The target was a metallophosphoesterase family protein from Cohaesibacter.

Target sequence: MSSGIMQSATNLMQGTGGRPRWVLDVQPEDVYAIGDIHGCLDLLLLLEEQIFAEVEERASPALIVYVGDLVDRGPDSKGVIDHCLHAPLPQNVERLVLCGNHDLTYSEFLMQPSLSSPWIGWGGLATLASYGIDLEDFRRTGLPESALFRWLAERIPAEHMAFIAGLPAALTMPKAHIVHAGLRHDTPMQEQTVRDLMWSRDQFLVEEPASDRLIIHGHTPFNKPEIGPGRIGIDTGAVYGNALTAIHLRGESYRFLEVPAAKD

Starting nanobody, numbered sequentially along the chain: QVQLVESGGGLVQPGGRLRLSCAASGFTFPIADMQWYRQSPGTERELVAAIDIGDGYTDYGDSVKGRFTISRDNAKTTVYLEMNSLKPEDTATYYCSAIENGKRYWGRGTQVTVSS

The predicted pose of the binder on its target:
Amino acid sequence: MSSGIMQSATNLMQGTGGRPRWVLDVQPEDVYAIGDIHGCLDLLLLLEEQIFAEVEERASPALIVYVGDLVDRGPDSKGVIDHCLHAPLPQNVERLVLCGNHDLTYSEFLMQPSLSSPWIGWGGLATLASYGIDLEDFRRTGLPESALFRWLAERIPAEHMAFIAGLPAALTMPKAHIVHAGLRHDTPMQEQTVRDLMWSRDQFLVEEPASDRLIIHGHTPFNKPEIGPGRIGIDTGAVYGNALTAIHLRGESYRFLEVPAAKD
Amino acid sequence: QVQLVESGGGLVQPGGRLRLSCAASGFTFPIADMQWYRQSPGTERELVAAIDIGDGYTDYGDSVKGRFTISRDNAKTTVYLEMNSLKPEDTATYYCSAIENGKRYWGRGTQVTVSS
């Protein structure tokens, strides 16, 4: 029926109501993971252009994985979500989009919006602005805050809200885990907390390898890809004017693709 | 090089309040995270509070939860530690720390003494 790579994936969180944590028992031949995007649609398009050119040349199945943080801070969060939902892919390519801490926080805001949400100060105003939303317009209506949910729902496509609410938290493959932030040591993937996966901090970055396989992650920005003990960090600060990075996994090796951000 | 300058330490009575500041300068890449640690003589440094500079997420050591609050002013590249309900056990040198480009930097520390 489906001919896609993810057709064979199993969900470690089946029946729990939690975000999916996907497992592939067979390593895809080519995997590309893309670091934190934060609304940098133009960099994403350029990076995917490089990836698609390689994939079309090889004509073999490829999986593209976004590590999460699609939204906040940057100029076009709406456009990044539209891209995930609607952009065509080469016939032999699939895209899997993971949830980052900014995507989770945006989803929580949409489910229960508040004018006092801390998300607004974490870069959420840029996300709202990408939809043409200015919260002062809501305030001018004089409506009670309880009306904010419907007011936003008239301005944010329902498919965008559903998409962000459904994003998986992790991908496990024979050769690597791909997660937004990190993993807690000696802990099965099913038992990791959302905080571990999306907010991991200093402990993860300095520990001995947390897993028997490579961990590919974003969340902590570096000016170049960071090769640490048993981990590779691919958040290279696209939204801060540095670069958007992908790691390409093939066989026993990996390499990086990069799109530098605008100069200055 | 990244430089971290702490201020606001001093002598205070039990139950009192202090506000520490840490200003960062000299960085060439965005600061990812800033933290407060503390160390008493004869002990190891322990984490007091951390804040993600990008999204404002905070974390606290168990012994200070509910009493201390970390906050930031990104325009000044400064973090604050509001310390309430101070106890003699909070007496320590308080160190600011920051991660820039994956490397951790330390300030020189500021002394907090809680004494009746």
């Amino acid at each position: 029926m489906s001919s896609g790579i993810m057709q064979s994936a199993t969900n470690l969180m089946q029946g729990t109501g939690g975000r999916p944590r996907w497992v592939l028992d067979v390593q895809p031949e080519d995997v590309y993971a893309i670091g934190d995007i934060h609304g940098c649609l133009d960099l994403l398009l350029l990076l995917e252009e490089q990836i698609f050119a390689e994939v079309e040349e090889r004509a073999s199945p490829a999986l593209i994985v976004y590590v999460g943080d699609l939204v906040d801070r940057g100029p076009d969060s709406k456009g990044v979500i539209d891209h995930c939902l609607h952009a065509p892919l080469p016939q032999n390519v699939e895209r899997l989009v993971l949830c980052g801490n900014h995507d989770l926080t945006y989803s929580e805001f949409l489910m229960q919006p508040s004018l006092s949400s801390p998300w607004i100060g974490w870069g959420g105003l840029a996300t709202l602005a990408s939809y043409g939303i200015d919260l002062e317009d809501f305030r001018r209506t004089g409506l009670p805050e309880s009306a904010l949910f419907r007011w936003l729902a008239e301005r944010i496509p329902a498919e965008h809200m559903a998409f962000i609410a459904g994003l998986p938290a992790a991908l496990t493959m024979p050769k690597a885990h791909i997660v937004h932030a990190g993993l807690r040591h000696d802990t099965p993937m099913q038992e990791q907390t959302v905080r571990d996966l999306m907010w991991s901090r200093d402990q993860f970055l300095v520990e001995e390898p947390a897993s028997d396989r490579l961990i590919i992650h974003g969340h902590t920005p570096f000016n170049k890809p960071e090769i640490g003990p048993g981990r590779i960090g691919i958040d290279t600060g696209a939204v801060y004017g540095n670069a958007l990075t992908a790691i390409h996994l093939r066989g026993e090796s990996y390499r990086f693709l990069e799109v530098p951000a605008a100069k200055d | 090089q990244v430089q971290l300058v702490e201020s606001g330490g001093g002598l205070v009575q039990p139950g009192g309040r202090l506000r520490l500041s840490c200003a960062a300068s000299g960085f060439t890449f965005p600061i990812a995270d800033m933290q407060w640690y503390r160390q008493s003589p004869g002990t190891e440094r322990e984490l007091v509070a951390a804040i993600d500079i990008g999204d404002g997420y905070t974390d606290y050591g168990d012994s200070v939860k509910g009493r201390f609050t970390i906050s930031r002013d990104n325009a000044k590249t400064t973090v604050y530690l509001e310390m309430n309900s101070l106890k003699p056990e909070d007496t320590a040198t308080y160190y600011c720390s920051a991660i820039e480009n994956g490397k951790r930097y330390w300030g020189r520390g500021t002394q907090v003494t809680v004494s009746s």

All structures and binding effects described here were predicted by computation, and none was measured.

The first mutant changed the binder's proline 30 to tryptophan, glycine 54 to histidine, aspartate 55 to glutamate and asparagine 101 to serine. It ranked far worse than the starting design, which remained the current lead. In that design, Pro30 in CDR1 lay against target Tyr240, the backbone of Gly54 in CDR2 hydrogen-bonded to target Arg73, and Asn101 in CDR3 hydrogen-bonded to target Asn223. Binder Asp55 hydrogen-bonded to the target's Asn101 and Trp199 and nestled against its His102 and Trp122. The mutant could not be placed reliably, and no single mutation could be blamed.

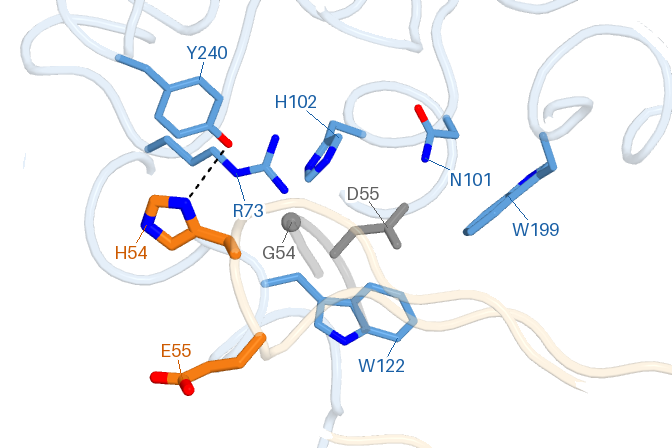
Glycine 54 to histidine and aspartate 55 to glutamate near target Arg73, Asn101, His102 and Trp122, with old side chains gray, new ones orange and target residues blue. Only one of the repeated predictions is pictured each time, with dashes for its possible hydrogen bonds; only those that persist from model to model count as bonds in the text.

Changing glycine 102 to alanine in CDR3 weakened the modelled interaction. The glycine had only grazed target Phe222, so there was little direct contact to lose. With no dependable pose for the mutant, the contacts left the result unexplained.

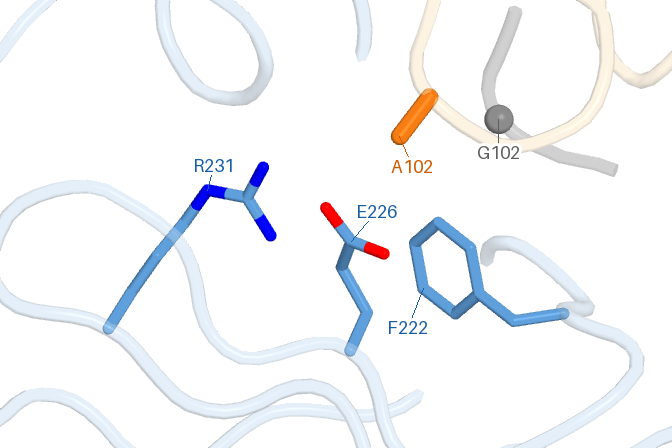
Glycine 102 to alanine, with target Phe222, Glu226 and Arg231.

Proline 30 to isoleucine was disfavored by the calculation. Isoleucine kept a hydrophobic side chain where proline had met target Tyr240, but gave up the ring that restrains the backbone. That may have mattered in this version of CDR1, although the mutant's position on the target was uncertain.

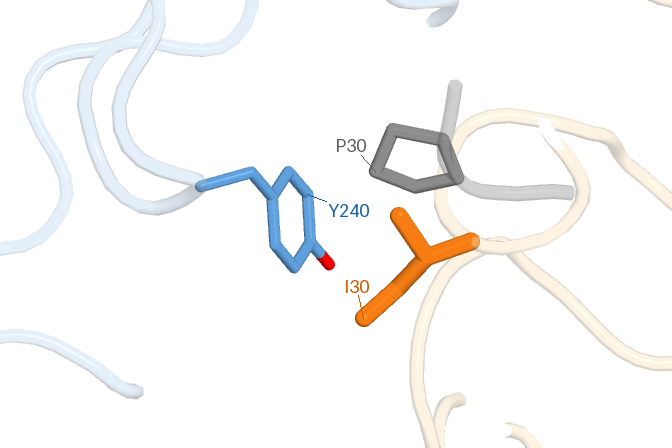
Proline 30 to isoleucine beside target Tyr240.

A mutant combining glycine 54 to serine with asparagine 101 to glycine ranked worse. Glycine left binder position 101 without the amide that had engaged target Asn223, while serine added a small polar group beside the backbone bond to target Arg73. No reliable complex emerged, and the two effects could not be separated.

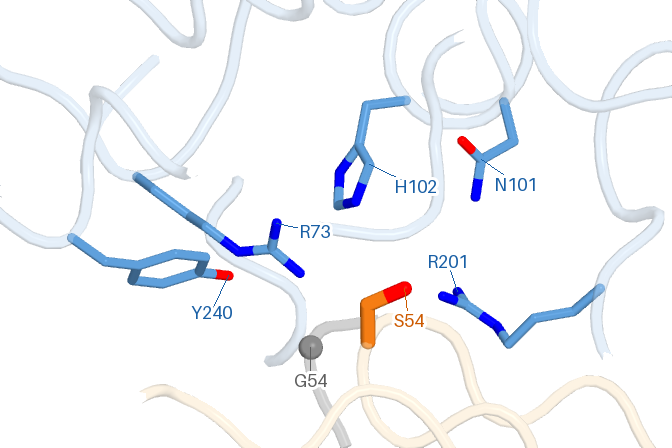
Glycine 54 to serine, with target Arg73, Arg201 and Tyr240.

For glycine 102 to proline, the predicted effect was strongly negative. The glycine's faint contact with target Phe222 was replaced by no trustworthy arrangement. Proline restricts backbone angles and lacks an amide hydrogen, so it may have distorted CDR3 more than alanine had.

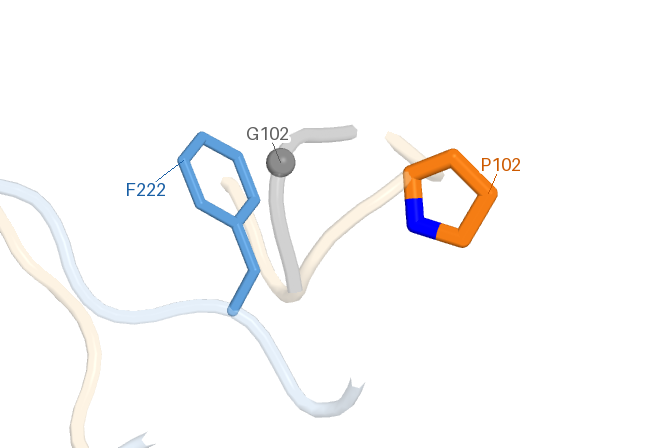
Glycine 102 to proline near target Phe222.

With alanine 32 changed to leucine, the nanobody was predicted to bind more weakly. This CDR1 alanine had rested on target Pro221. A branched side chain may have been too large for the space that suited a methyl group, though the modelling was too uncertain to show a clash.

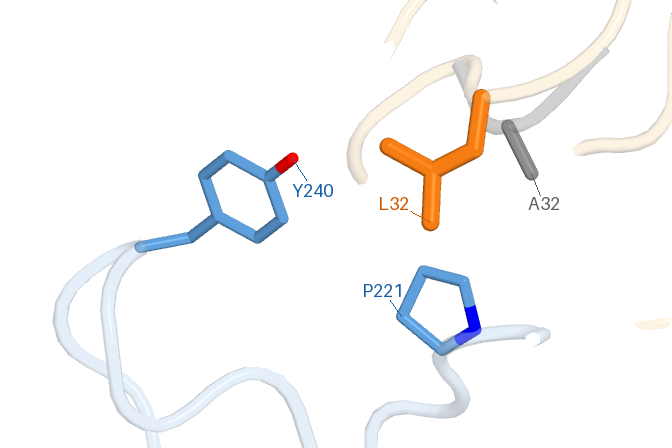
Alanine 32 to leucine, overlaid on the earlier design's pose, with target Pro221 and Tyr240.

Phenylalanine 29 to asparagine also ranked worse. The CDR1 ring had lain across target Pro221, Phe222, Asn223 and Asn242, all in loops. The mutant's binding mode was unresolved, but a smaller, polar side chain probably could not replace that broad packing surface.

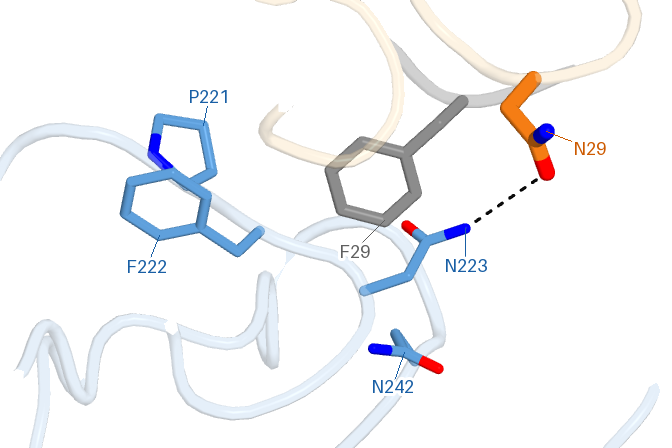
Phenylalanine 29 to asparagine, with target Pro221, Phe222, Asn223 and Asn242.

Glycine 56 to tryptophan, paired with asparagine 101 to serine, gave a weaker modelled interaction. Gly56 in CDR2 had just brushed target Trp122. The added ring could have crowded that area, or the shorter serine could have fallen short of target Asn223. Without a reliable pose, neither explanation could be checked.

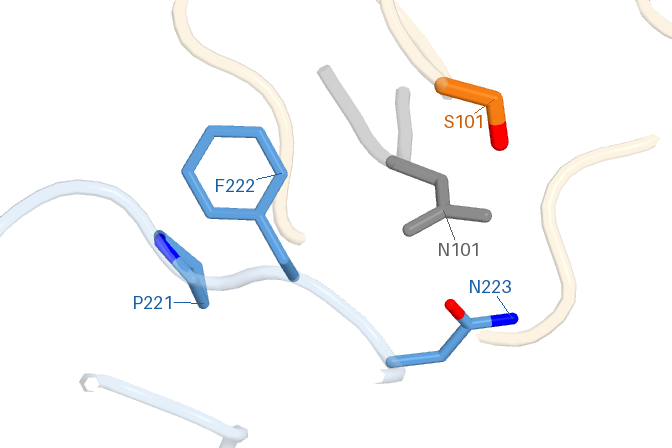
Asparagine 101 to serine, overlaid on the earlier design's pose, with target Pro221, Phe222 and Asn223.

The calculation disfavored aspartate 33 to glutamate together with aspartate 55 to tyrosine. Asp33 in CDR1 had formed a salt bridge with target Arg201 while sitting near the like-charged Asp202, and glutamate lengthened the side chain without removing that conflict. Tyrosine put a large neutral ring where Asp55 had made compact hydrogen bonds. Either could have contributed, and the mutant found no convincing placement.

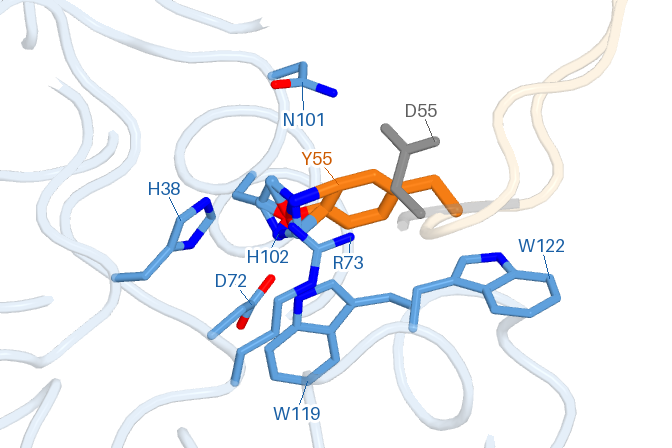
Aspartate 55 to tyrosine, with target Arg73, Asn101, His102 and Trp122.

The next mutant carried proline 30 to valine, aspartate 33 to tyrosine, aspartate 55 to glutamate and glycine 56 to aspartate. It was predicted to bind much more weakly. It altered the contact with target Tyr240, removed the charge that paired Asp33 with target Arg201, and set two acids side by side near target Trp122. Its pose was uncertain, and the damage could not be traced to one site.

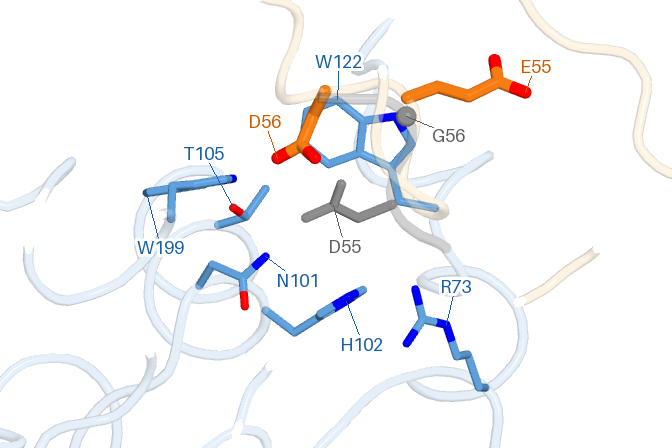
Aspartate 55 to glutamate and glycine 56 to aspartate, overlaid on the earlier design's pose, with target Asn101, His102, Trp122 and Trp199.

Isoleucine 99 to tyrosine ranked better, and this mutant became the current lead. The CDR3 isoleucine had scarcely reached target Asp202, whereas tyrosine packed against target Leu205 and Thr220. The longer aromatic side chain probably helped by covering surface that had been left unused.

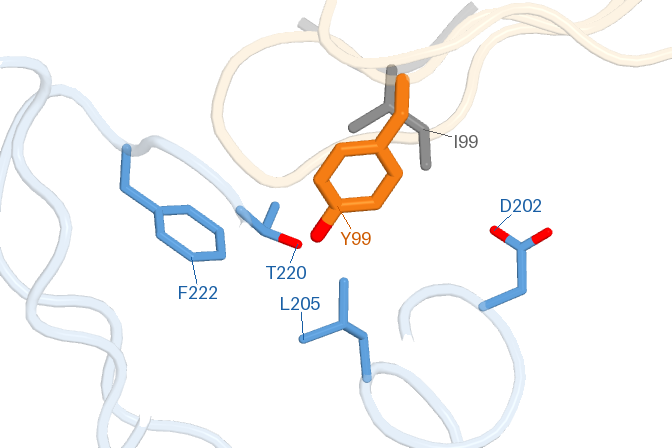
Isoleucine 99 to tyrosine, with target Asp202, Leu205, Thr220 and Phe222.

On that lead, proline 30 to isoleucine and glycine 102 to alanine together ranked far worse. The original residues had met target Tyr240 and, lightly, Phe222, and their replacements yielded no dependable complex. Each mutation had been disfavored alone, and combining them in the presence of Tyr99 rescued neither.

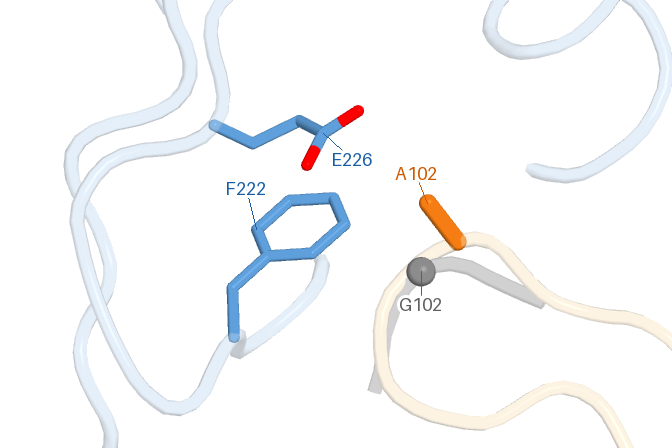
Glycine 102 to alanine, with target Phe222 and Glu226.

Glycine 54 to tyrosine made the modelled interaction much weaker. The ring packed against target Arg73 and Tyr240, but the backbone hydrogen bond to Arg73 was gone. The new packing apparently did not compensate, perhaps because accommodating the ring had shifted the binder's backbone.

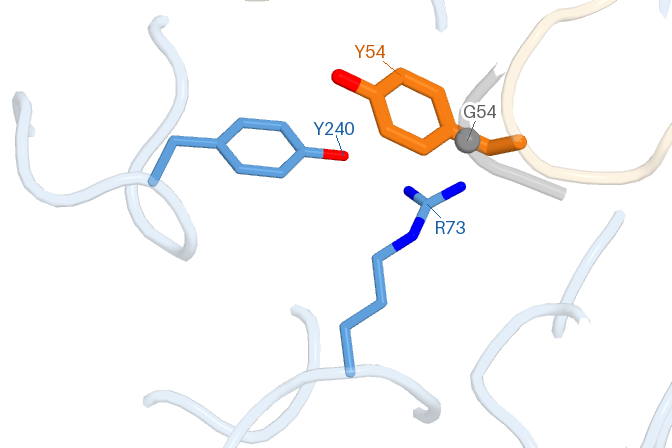
Glycine 54 to tyrosine, with target Arg73 and Tyr240.

Another mutant combined proline 30 to isoleucine, glycine 54 to leucine, tyrosine 99 back to isoleucine and glycine 102 to alanine. It was predicted to bind more tightly and became the current lead, with all four mutations carried forward. Leu54 kept the backbone bond to target Arg73 and added packing on target Pro221, which Ile30 now also reached alongside Tyr240. Ile99 traded the tyrosine's contacts for packing on target Asp202, and Ala102 met target Glu226.

Elsewhere, binder Asp55 gained salt bridges to target Arg73 and Arg201 and a hydrogen bond to His102, while losing its packing on Trp122. Binder Asp33 lost its salt bridge to target Arg201, and binder Asn101 its packing on target Asn223. The interface seemed to have resettled around hydrophobic contact with Pro221. Since Ile30 and Ala102 had been disfavored before, their effects probably depended on Leu54, the return of Ile99 or both, but leucine was never tested alone.

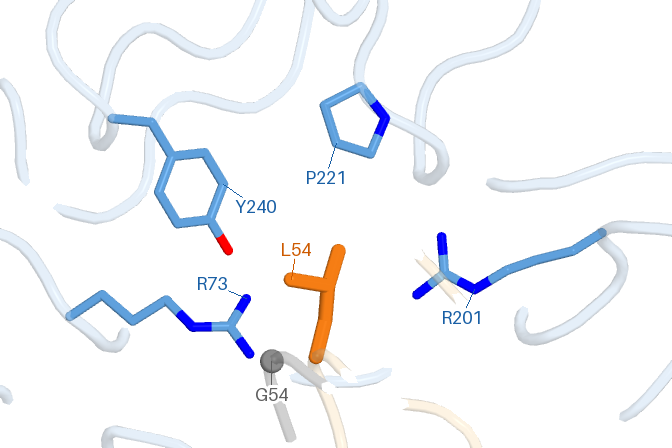
Glycine 54 to leucine, with target Arg73, Arg201, Pro221 and Tyr240.

Isoleucine 30 to valine with glycine 56 to aspartate was strongly disfavored by the calculation. Valine shortened the side chain spanning target Pro221 and Tyr240, and aspartate placed a charge beside binder Asp55, where glycine had skimmed target Trp122. Lost packing and an awkward charge were both plausible causes, but the mutant could not be positioned with confidence.

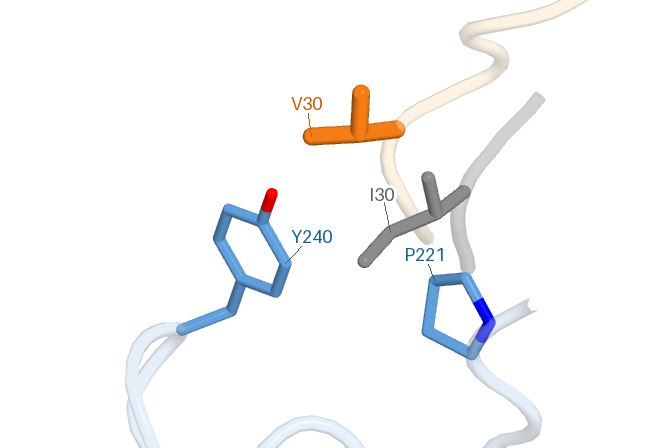
Isoleucine 30 to valine, overlaid on the earlier design's pose, with target Pro221 and Tyr240.

The predicted effect of aspartate 33 to serine, leucine 54 to tryptophan, glycine 56 to aspartate and alanine 102 to phenylalanine was also strongly negative. Serine removed an acid lying against target Arg201 and near Asp202, while another acid appeared near target Trp122. Large rings replaced the leucine on target Pro221 and the alanine on target Glu226. Crowding was possible, but no credible pose showed which mutation mattered.

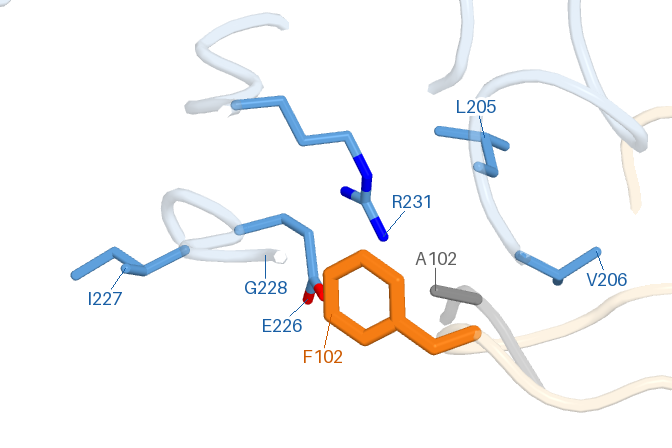
Alanine 102 to phenylalanine, overlaid on the earlier design's pose, with target Leu205, Val206, Glu226 and Arg231.

Glutamine 35 to arginine with asparagine 101 to glutamine strengthened the modelled interaction, and this mutant became the current lead. At the end of CDR1, Gln35 had hydrogen-bonded to target Asp202, and arginine now packed against that acid and formed a salt bridge with it. Binder Asn101 had been left only grazing target Phe222, Asn223 and Glu226, and the longer glutamine restored packing on Asn223. Binder Asp52 also gained packing on target Arg201. Better charge pairing and longer reach both plausibly helped, though neither mutation was isolated.

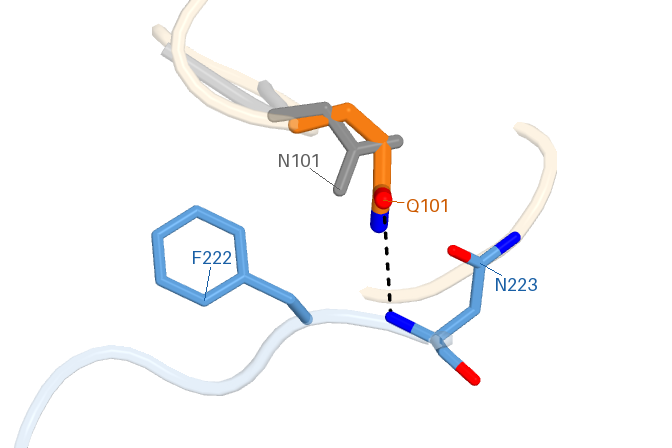
Asparagine 101 to glutamine, with target Phe222 and Asn223.

That mutant was the best design overall. It ranked far better than the start and had a confidently predicted interface, differing by Ile30, Arg35, Leu54, Gln101 and Ala102.

Final sequence: QVQLVESGGGLVQPGGRLRLSCAASGFTFIIADMRWYRQSPGTERELVAAIDILDGYTDYGDSVKGRFTISRDNAKTTVYLEMNSLKPEDTATYYCSAIEQAKRYWGRGTQVTVSS

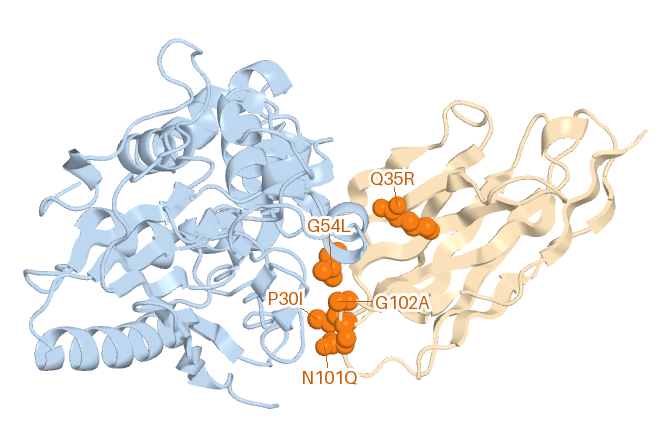
The whole final complex, with the target pale blue, the binder pale orange and side chains that differ from the start as orange spheres.

Taken together, the predictions favored hydrophobic cover for the target loops around Pro221 and Tyr240. The binder supplied it with an aromatic ring at 29 and aliphatic side chains at 30 and 54, while keeping the backbone bond from 54 to target Arg73. They also favored matched charges, with binder Asp52 and Asp55 facing target Arg201, Asp55 also engaging Arg73, Asn101 and His102, and binder Arg35 and Arg104 facing target Asp202. Binder Tyr57 lay on target Arg195 and Trp199. In CDR3, the favored combination put isoleucine at 99 against target Asp202 and Val206, a long amide at 101 against Asn223, and a small residue at 102 against Glu226. Binder Asp33 remained close to target Asp202, an unresolved pairing of like charges.

The calculation disfavored asparagine at binder position 29, leucine at 32, tyrosine at 54 and proline at 102. It also disfavored every mutant that replaced Asp33, Asp55 or Gly56, shortened residue 101 or put another aromatic residue at 54, though these always carried other mutations. Those preferences could depend on context, since Ile30 and Ala102 each ranked worse alone yet belonged to the design predicted to bind most tightly.